# Mutating a nanobody against a Flavobacterium LTXXQ motif family protein

The target is an LTXXQ motif family protein from Flavobacterium: MKKILAIFTFMLAFSLSAQAQDKKVSPESKGRQEAVELVDYLKLNSSDLENFSKLFQYKHEMMADPNLSAERKKEVSVIMERKIEGTLEPAQMEKLRANKALLEKLTH

The starting nanobody, numbered sequentially along its chain, is: DVQLQASGGGSVQAGGSLRLSCVASQNVSSFDTMGWYRQVPGSQRERVALIWFGSIYYAGSVEGRFTISRDNAKNSIYLQMNNLKPEDSAVYYCRAVGYDFYWGQGTQVTVSS

A model of the two together, with the target as the first chain:
Amino acid sequence: MKKILAIFTFMLAFSLSAQAQDKKVSPESKGRQEAVELVDYLKLNSSDLENFSKLFQYKHEMMADPNLSAERKKEVSVIMERKIEGTLEPAQMEKLRANKALLEKLTH
Amino acid sequence: DVQLQASGGGSVQAGGSLRLSCVASQNVSSFDTMGWYRQVPGSQRERVALIWFGSIYYAGSVEGRFTISRDNAKNSIYLQMNNLKPEDSAVYYCRAVGYDFYWGQGTQVTVSS
């Protein structure tokens, strides 16, 4: 590869790494990370990955509101568990509840 | 407060078709998830088809044969079931998820070989 392409590729990789760091703190990135964990744990499919990414992104957007009270955060957590349960099979939800650390992470 | 009325079940021969309907008592756009589960005796309910966040899920066993759709004007969702097999025999339940989650009444589907 030409020197300019190598430098541009490194700058793009560095920019992608910076974007990856920014995405990891963004609601979208946090939501996708959590969806990957859930999909891997329950052996879900790619449609579930996309849909849970949107659900967990929404949670993080709500939780990022500086005006959200502690009481309202608890309400969001309850709603999140209900939405997860409502879209899973009962056996999948039972398996998720057995992983209390993961369930806590996905609902907070 | 929320009622889901499921209908369209029945008996058909293998290879046949049925169309299930589910009518909600309130605007279906108020639910971020709606769809169909099914249950055979002795098993837990399994996901068949869901519409959620504008995307569609199908169970692998029904993909290509079943089609879920939503009609907001009629407050309804549908499950078109084609090329039915004996293993599709089950009670089918409509599901809605918004602030809380709701089940419709079951409708029996029986597929004879």
């Amino acid at each position: 590869m030409k020197k300019i392409l190598a430098i541009f590729t490194f700058m793009l990789a560095f920019s992608l790494s910076a974007q990856a760091q920014d995405k990891k703190v963004s609601p979208e990135s946090k939501g996708r990370q959590e969806a990957v964990e859930l999909v891997d744990y329950l052996k879900l499919n790619s449609s579930d990955l996309e849909n849970f990414s949107k659900l967990f992104q929404y949670k993080h957007e709500m939780m990022a509101d500086p005006n959200l009270s502690a009481e309202r955060k608890k309400e969001v957590s309850v709603i999140m568990e209900r939405k997860i349960e409502g879209t899973l099979e009962p056996a999948q939800m039972e398996k998720l509840r057995a992983n209390k650390a993961l369930l806590e992470k996905l609902t907070h | 407060d929320v009622q889901l009325q499921a209908s369209g079940g029945g008996s058909v021969q293998a290879g046949g078709s049925l169309r299930l309907s589910c009518v909600a008592s309130q605007n279906v756009s108020s639910f971020d998830t709606m769809g169909w589960y099914r249950q055979v005796p002795g098993s837990q309910r399994e996901r068949v088809a869901l519409i959620w966040f504008g995307s569609i899920y199908y169970a692998g066993s029904v993909e290509g044969r079943f089609t879920i759709s939503r009609d907001n004007a009629k407050n309804s969702i549908y499950l078109q079931m084609n090329n039915l097999k004996p293993e599709d025999s089950a009670v089918y339940y409509c599901r809605a998820v918004g602030y809380d989650f709701y089940w419709g009444q079951g409708t029996q589907v029986t597929v004879s070989s």

All structures and binding changes here are computed predictions, not measurements.

## 1. T33→I

Binder T33, in CDR1, rests against target T87. Isoleucine comes out behind in the prediction, and the starting design stays. The variant has no reliable placement, so contacts cannot explain the loss. The larger, wholly nonpolar side chain may fit poorly in this particular pose.

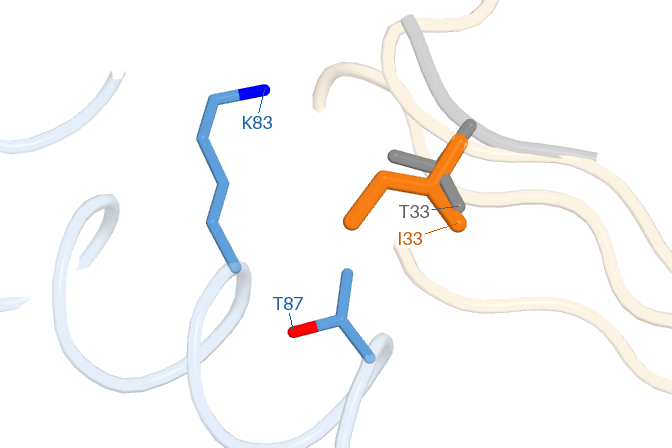
T33→I is overlaid on the earlier pose near target K83 and T87, with the old side chain gray, the new one orange and the target blue. Each close-up shows one of several predicted models, with close polar atoms joined by dashes; the text follows the consensus of the predictions, so the two can differ.

## 2. D100→Y

In CDR3, binder D100 only grazes target R82. The prediction puts tyrosine far behind, and it is dropped. No trustworthy complex emerges, but losing a negative charge near arginine and adding a bulky ring are both plausible costs.

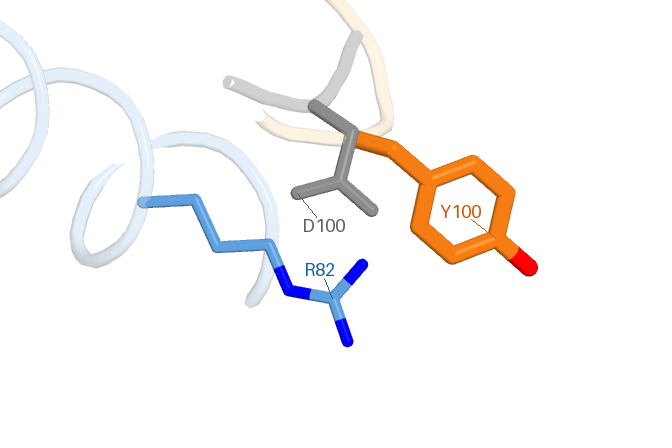
D100→Y is shown beside target R82.

## 3. T33→S

Serine keeps the hydroxyl of binder T33, which lies against target T87, but removes its methyl group. It comes out behind the starting design and is set aside. Its docking is uncertain, so a role for the methyl in that contact is only an inference.

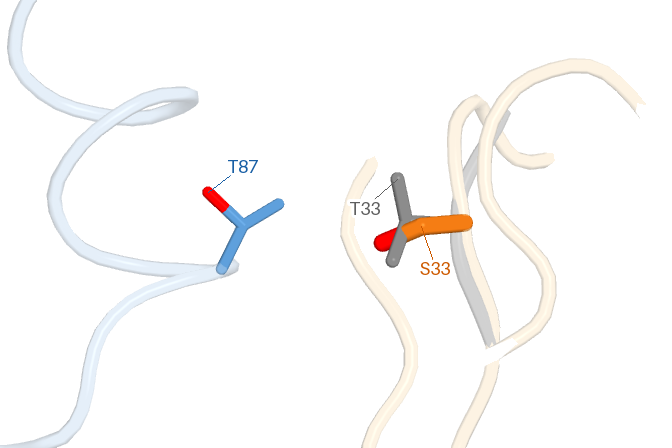
T33→S is laid onto the earlier pose next to target T87.

## 4. W52→F/V97→T/F101→L

Binder W52, in CDR2, lies across target D48, N51, F52 and T87. In CDR3, V97 meets target G86, and F101 covers target R82, E85 and G86. Together the mutations come out ahead in the prediction, giving a new best design so far.

The pose shifts. Binder F52 keeps target N51 and T87, T97 still meets G86, and L101 keeps only E85. Binder L50 gains contact with target T87, while Y57 reaches target S47 and hydrogen-bonds to N51. Binder T33 loses its packing with target T87, Q44 its bond to the target A91 backbone, and R47 its contact with target L88. Smaller side chains at 52 and 101 may let the nanobody settle better against the helices, though no single mutation can take the credit.

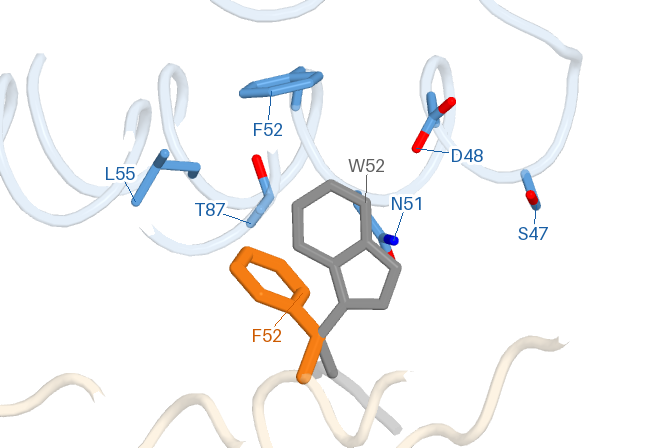
W52→F appears among target S47, D48, N51, F52, L55 and T87.

## 5. S30→R

Binder S30, in CDR1, has no lasting contact with the target. Arginine comes out about level with the best design so far and is not kept. It finds no partner either, which probably explains why the added charge matters little.

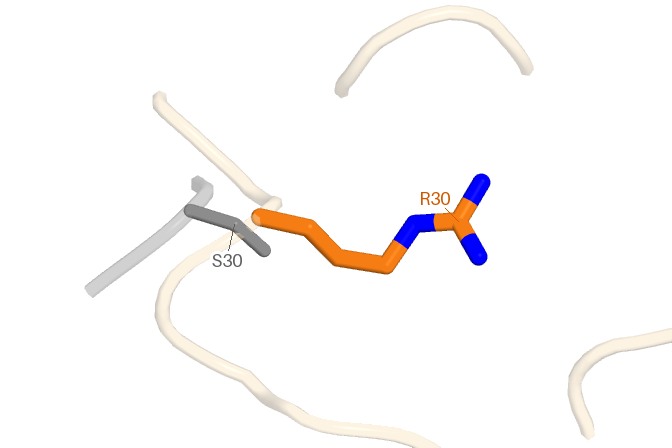
S30→R is shown with no target residue near enough to draw.

## 6. L101→Y

Binder L101 sits against target E85. With tyrosine there, the design falls far behind in the prediction, so leucine stays.

Y101 touches target R82 and E85 and hydrogen-bonds to E85. However, binder T97 moves from target G86 to K83, and binder L50 and F52 both lose target T87. The large ring seems to gain its local contacts by disturbing the fit elsewhere.

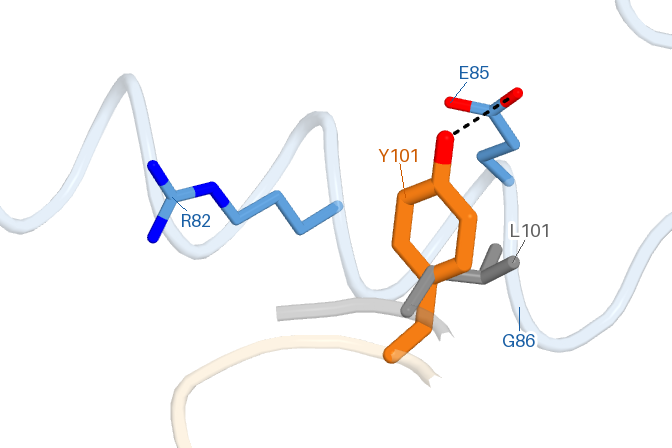
L101→Y is drawn with target R82, E85 and G86.

## 7. D32→E/T33→R/Y99→Q

In CDR1, D32 forms a salt bridge with target K83, and T33 now only brushes target G86 and T87. In CDR3, Y99 leans on target I79. The combination lands far behind and is discarded. It cannot be docked with confidence, leaving the cause open, although a long, positive arginine near target K83 is one suspect.

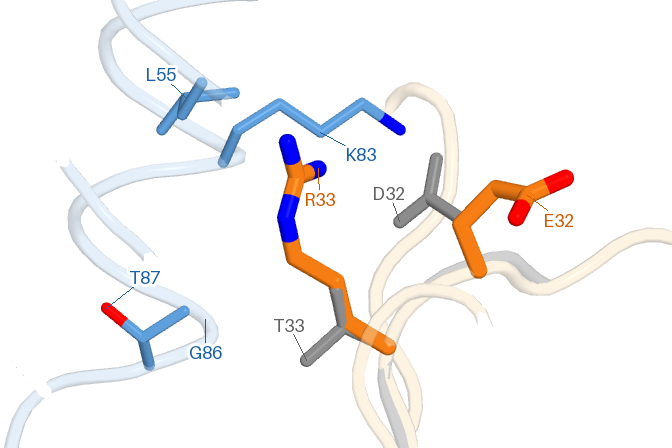
T33→R and D32→E are overlaid on the earlier pose with target L55, K83, G86 and T87.

## 8. T33→I

Binder T33 makes only glancing contact with target G86 and T87 in the best design so far. Isoleucine comes out far ahead in the prediction and is carried forward.

I33 packs against target K83 and G86, while binder L50 loses its packing with T87. This same mutation came out behind in step 1. The shift in step 4 probably opened a space that isoleucine can fill, between the lysine's hydrocarbon stem and the exposed backbone at the glycine. A mutation's value can depend on the design it enters.

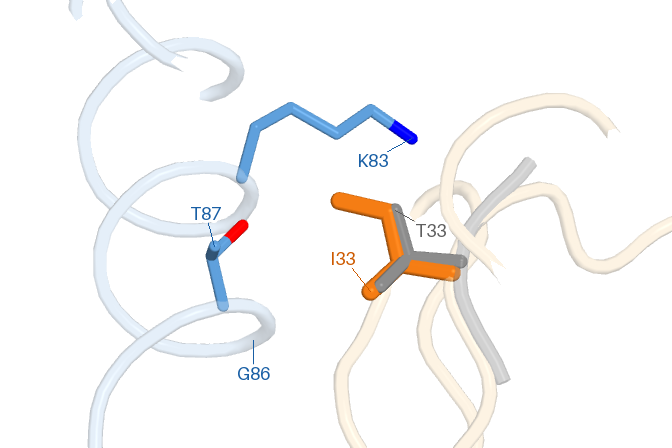
T33→I is shown against target K83, G86 and T87.

## 9. Y57→N

Binder Y57, in CDR2, contacts target S47 and N51 and hydrogen-bonds to N51. Asparagine moves ahead in the prediction and joins the best design so far. It keeps the S47 contact and the hydrogen bond, giving up only the packing against N51. This polar patch apparently suits a compact amide better than a ring.

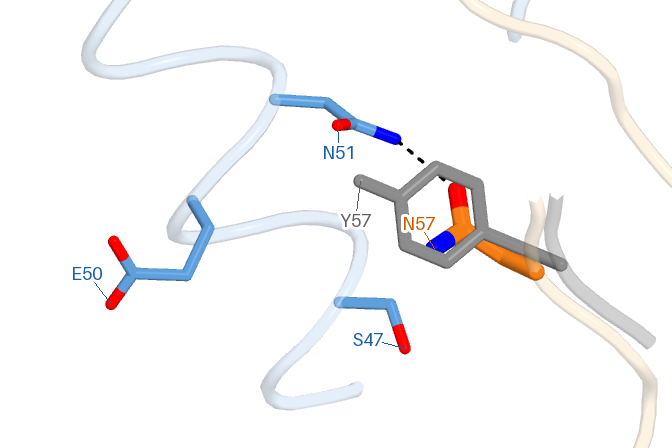
Y57→N appears beside target S47, E50 and N51.

## 10. D32→E/T97→I/G98→D

Binder D32 pairs with target K83, T97 rests on target G86, and G98 in CDR3 bonds to K83 through its backbone. This variant trails far behind and is not kept. Without a dependable pose, the loss cannot be assigned. Extra bulk at 97 and 98 could crowd the helix, or the longer glutamate could misalign the salt bridge.

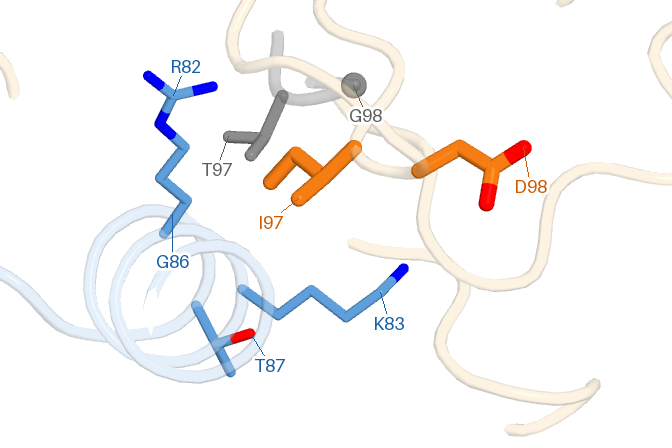
T97→I and G98→D are drawn with target R82, K83, G86 and T87.

## 11. S29→G/S55→N/Y99→I

Binder S29 in CDR1 has no stable partner, and S55 in CDR2 skims target N51 and K54. Binder Y99 contacts target I79 and makes a backbone hydrogen bond to R82. The prediction is roughly level, and the mutations are left out.

G29 remains unengaged, N55 skims the same residues, and I99 only grazes target R82 and K83. The tyrosine's contacts therefore look dispensable, unless the other mutations offset their loss.

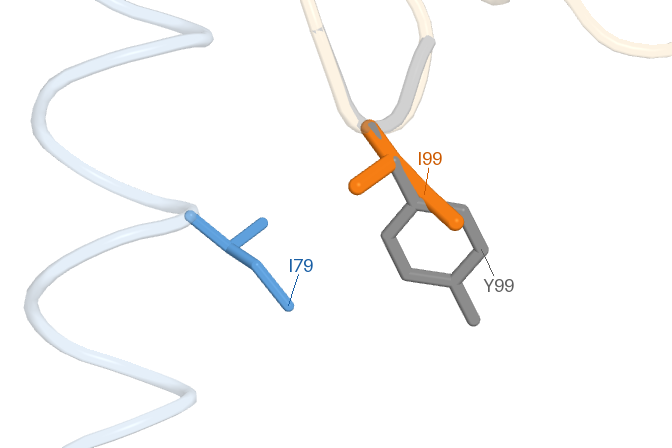
Y99→I is shown near target I79.

## 12. L50→G

Binder L50, in CDR2, lightly touches target N51, G86 and T87. Glycine comes out behind, so leucine remains.

G50 makes no consistent contact. Binder I33 gains contact with target G86, but N57 loses both target S47 and its bond to N51. Leucine may support the neighbouring contacts, whereas flexible glycine may loosen CDR2.

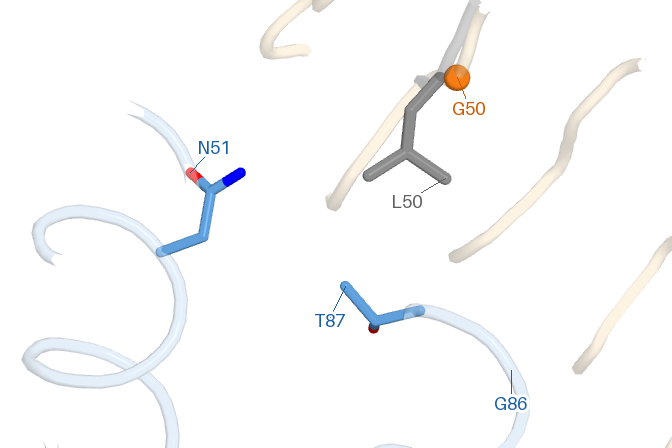
L50→G is drawn with target N51, G86 and T87.

## 13. N57→Y/G98→L/Y99→R

Binder N57 engages target S47 and N51, G98 bonds to target K83, and Y99 meets target I79 and R82. The prediction places this set behind the best design so far, and it is dropped.

Y57 recovers its former contacts, L98 retains the backbone bond, and binder T97 gains target K83. R99 loses the tyrosine's contacts and sits near the like-charged target R72. Both that repulsion and the reversal of step 9 could contribute.

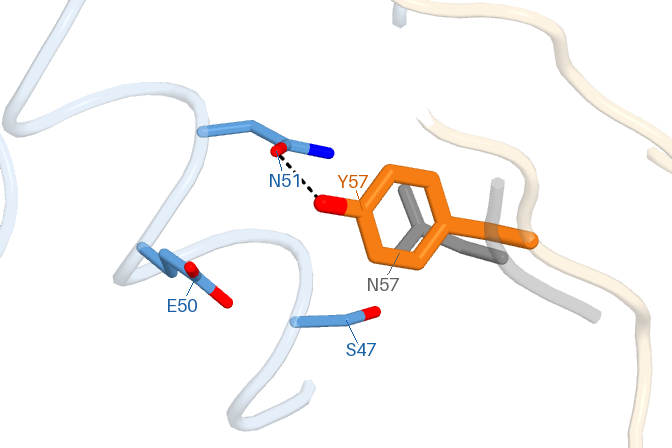
N57→Y appears with target S47, E50 and N51.

## 14. S29→L/I33→V/L101→K

Binder S29 has no regular contact, I33 presses on target K83, and L101 lies against target E85. The variant comes out far behind and is discarded. No reliable pose is available to explain why. Valine may underfill the space at 33, and any attraction between lysine and target E85 does not rescue the combination.

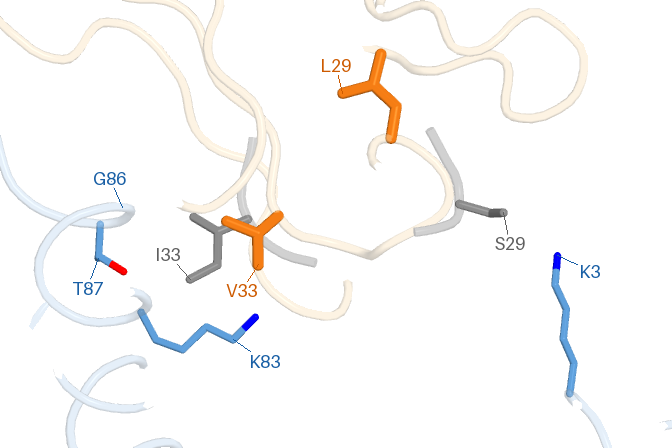
I33→V and S29→L are laid onto the earlier pose with target K3, K83, G86 and T87.

## 15. N57→T

Binder N57 touches target S47 and hydrogen-bonds to N51. Threonine finishes about even in the prediction, so asparagine stays. T57 keeps the S47 contact without the hydrogen bond, suggesting that small size matters more here than that bond.

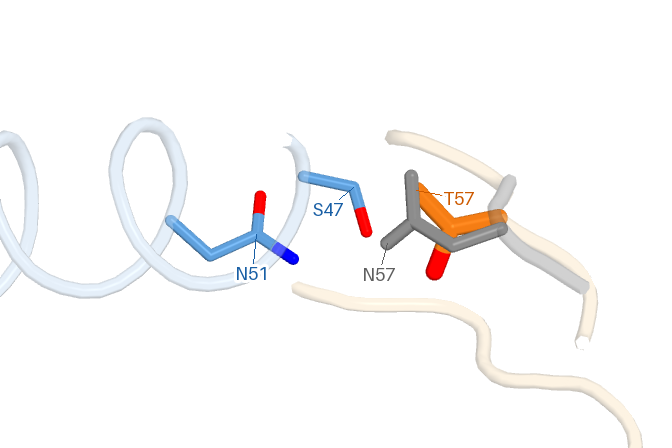
N57→T is shown beside target S47 and N51.

## 16. R95→L

Binder R95, in CDR3, lies on target G86 and hydrogen-bonds to the backbone of E85, G86 and L88. Leucine drops far behind in the prediction, and arginine is retained.

L95 still touches G86 but cannot supply those bonds. Binder Y37 gains bonds to the target G86 and T87 backbone, and Q44 meets target P90. Meanwhile binder N57 loses target S47, Y99 its bond to target R82, and W103 its contact with target P90. Arginine probably anchors the interface by capping the free carbonyls at the helix end.

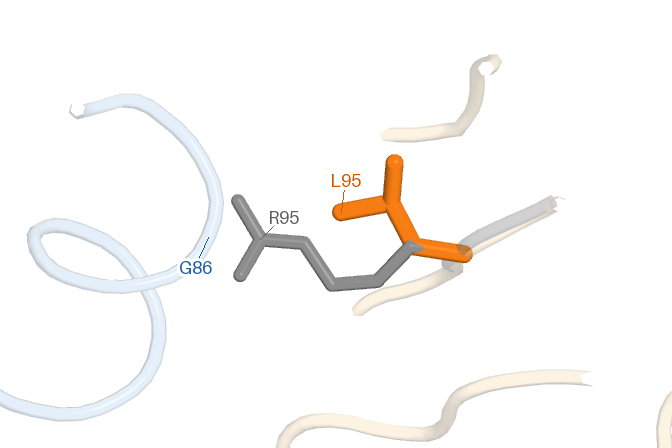
R95→L is shown at target G86, with the old binder laid onto the new pose.

## 17. D100→E

Binder D100 now forms a salt bridge with target R82. Glutamate comes out about level and is not adopted. It makes the same bridge, so charge seems to matter more than length, consistent with the loss for tyrosine in step 2.

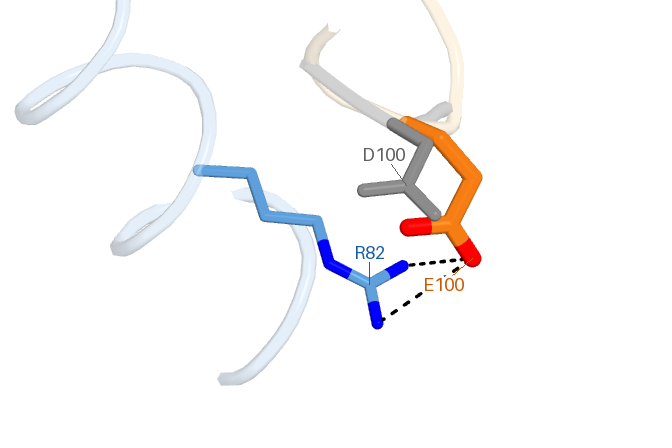
D100→E is drawn next to target R82.

## What the predictions favor

The overall best design carries T33→I/W52→F/Y57→N/V97→T/F101→L. It comes out far ahead of the start, with a confidently predicted interface.

Its sequence is: DVQLQASGGGSVQAGGSLRLSCVASQNVSSFDIMGWYRQVPGSQRERVALIFFGSINYAGSVEGRFTISRDNAKNSIYLQMNNLKPEDSAVYYCRATGYDLYWGQGTQVTVSS

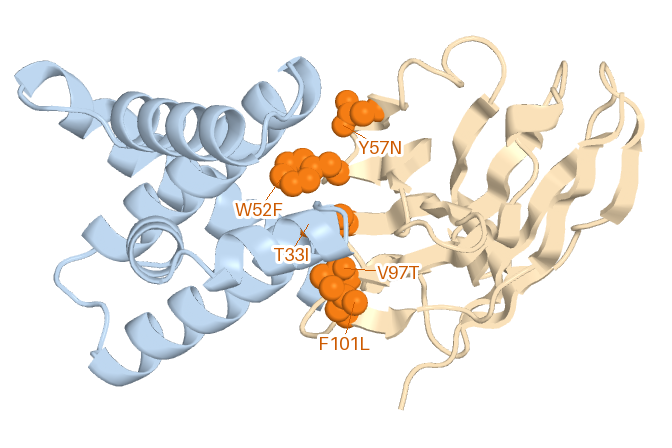
The final complex shows the target in pale blue and the binder in pale orange, with side chains that differ from the start as orange spheres.

The predictions favor a binder that grips the target helix from I79 to T87 and the turn beyond it. Arginine at binder position 95 bonds to the backbone at that helix end, while acidic residues at 32 and 100 pair with target K83 and R82. Binder framework residues Y37, Q44, R45, R47 and W103 cover target T87 to A91, with R47 also bridging to target D48, although no step tests them.

For packing, the favored binder combination is F52, T97 and L101, with isoleucine at 33 once those are present. Leucine at 50 appears to give support, and a small polar residue at 57 suits target S47 and N51. Binder positions 29, 30 and 55 show little sign of carrying the interface.

The predictions disfavor leucine at 95, glycine at 50 and tyrosine at 100 or 101. New positive charges at 33, 99 or 101 also call for caution, though they appear only alongside other mutations.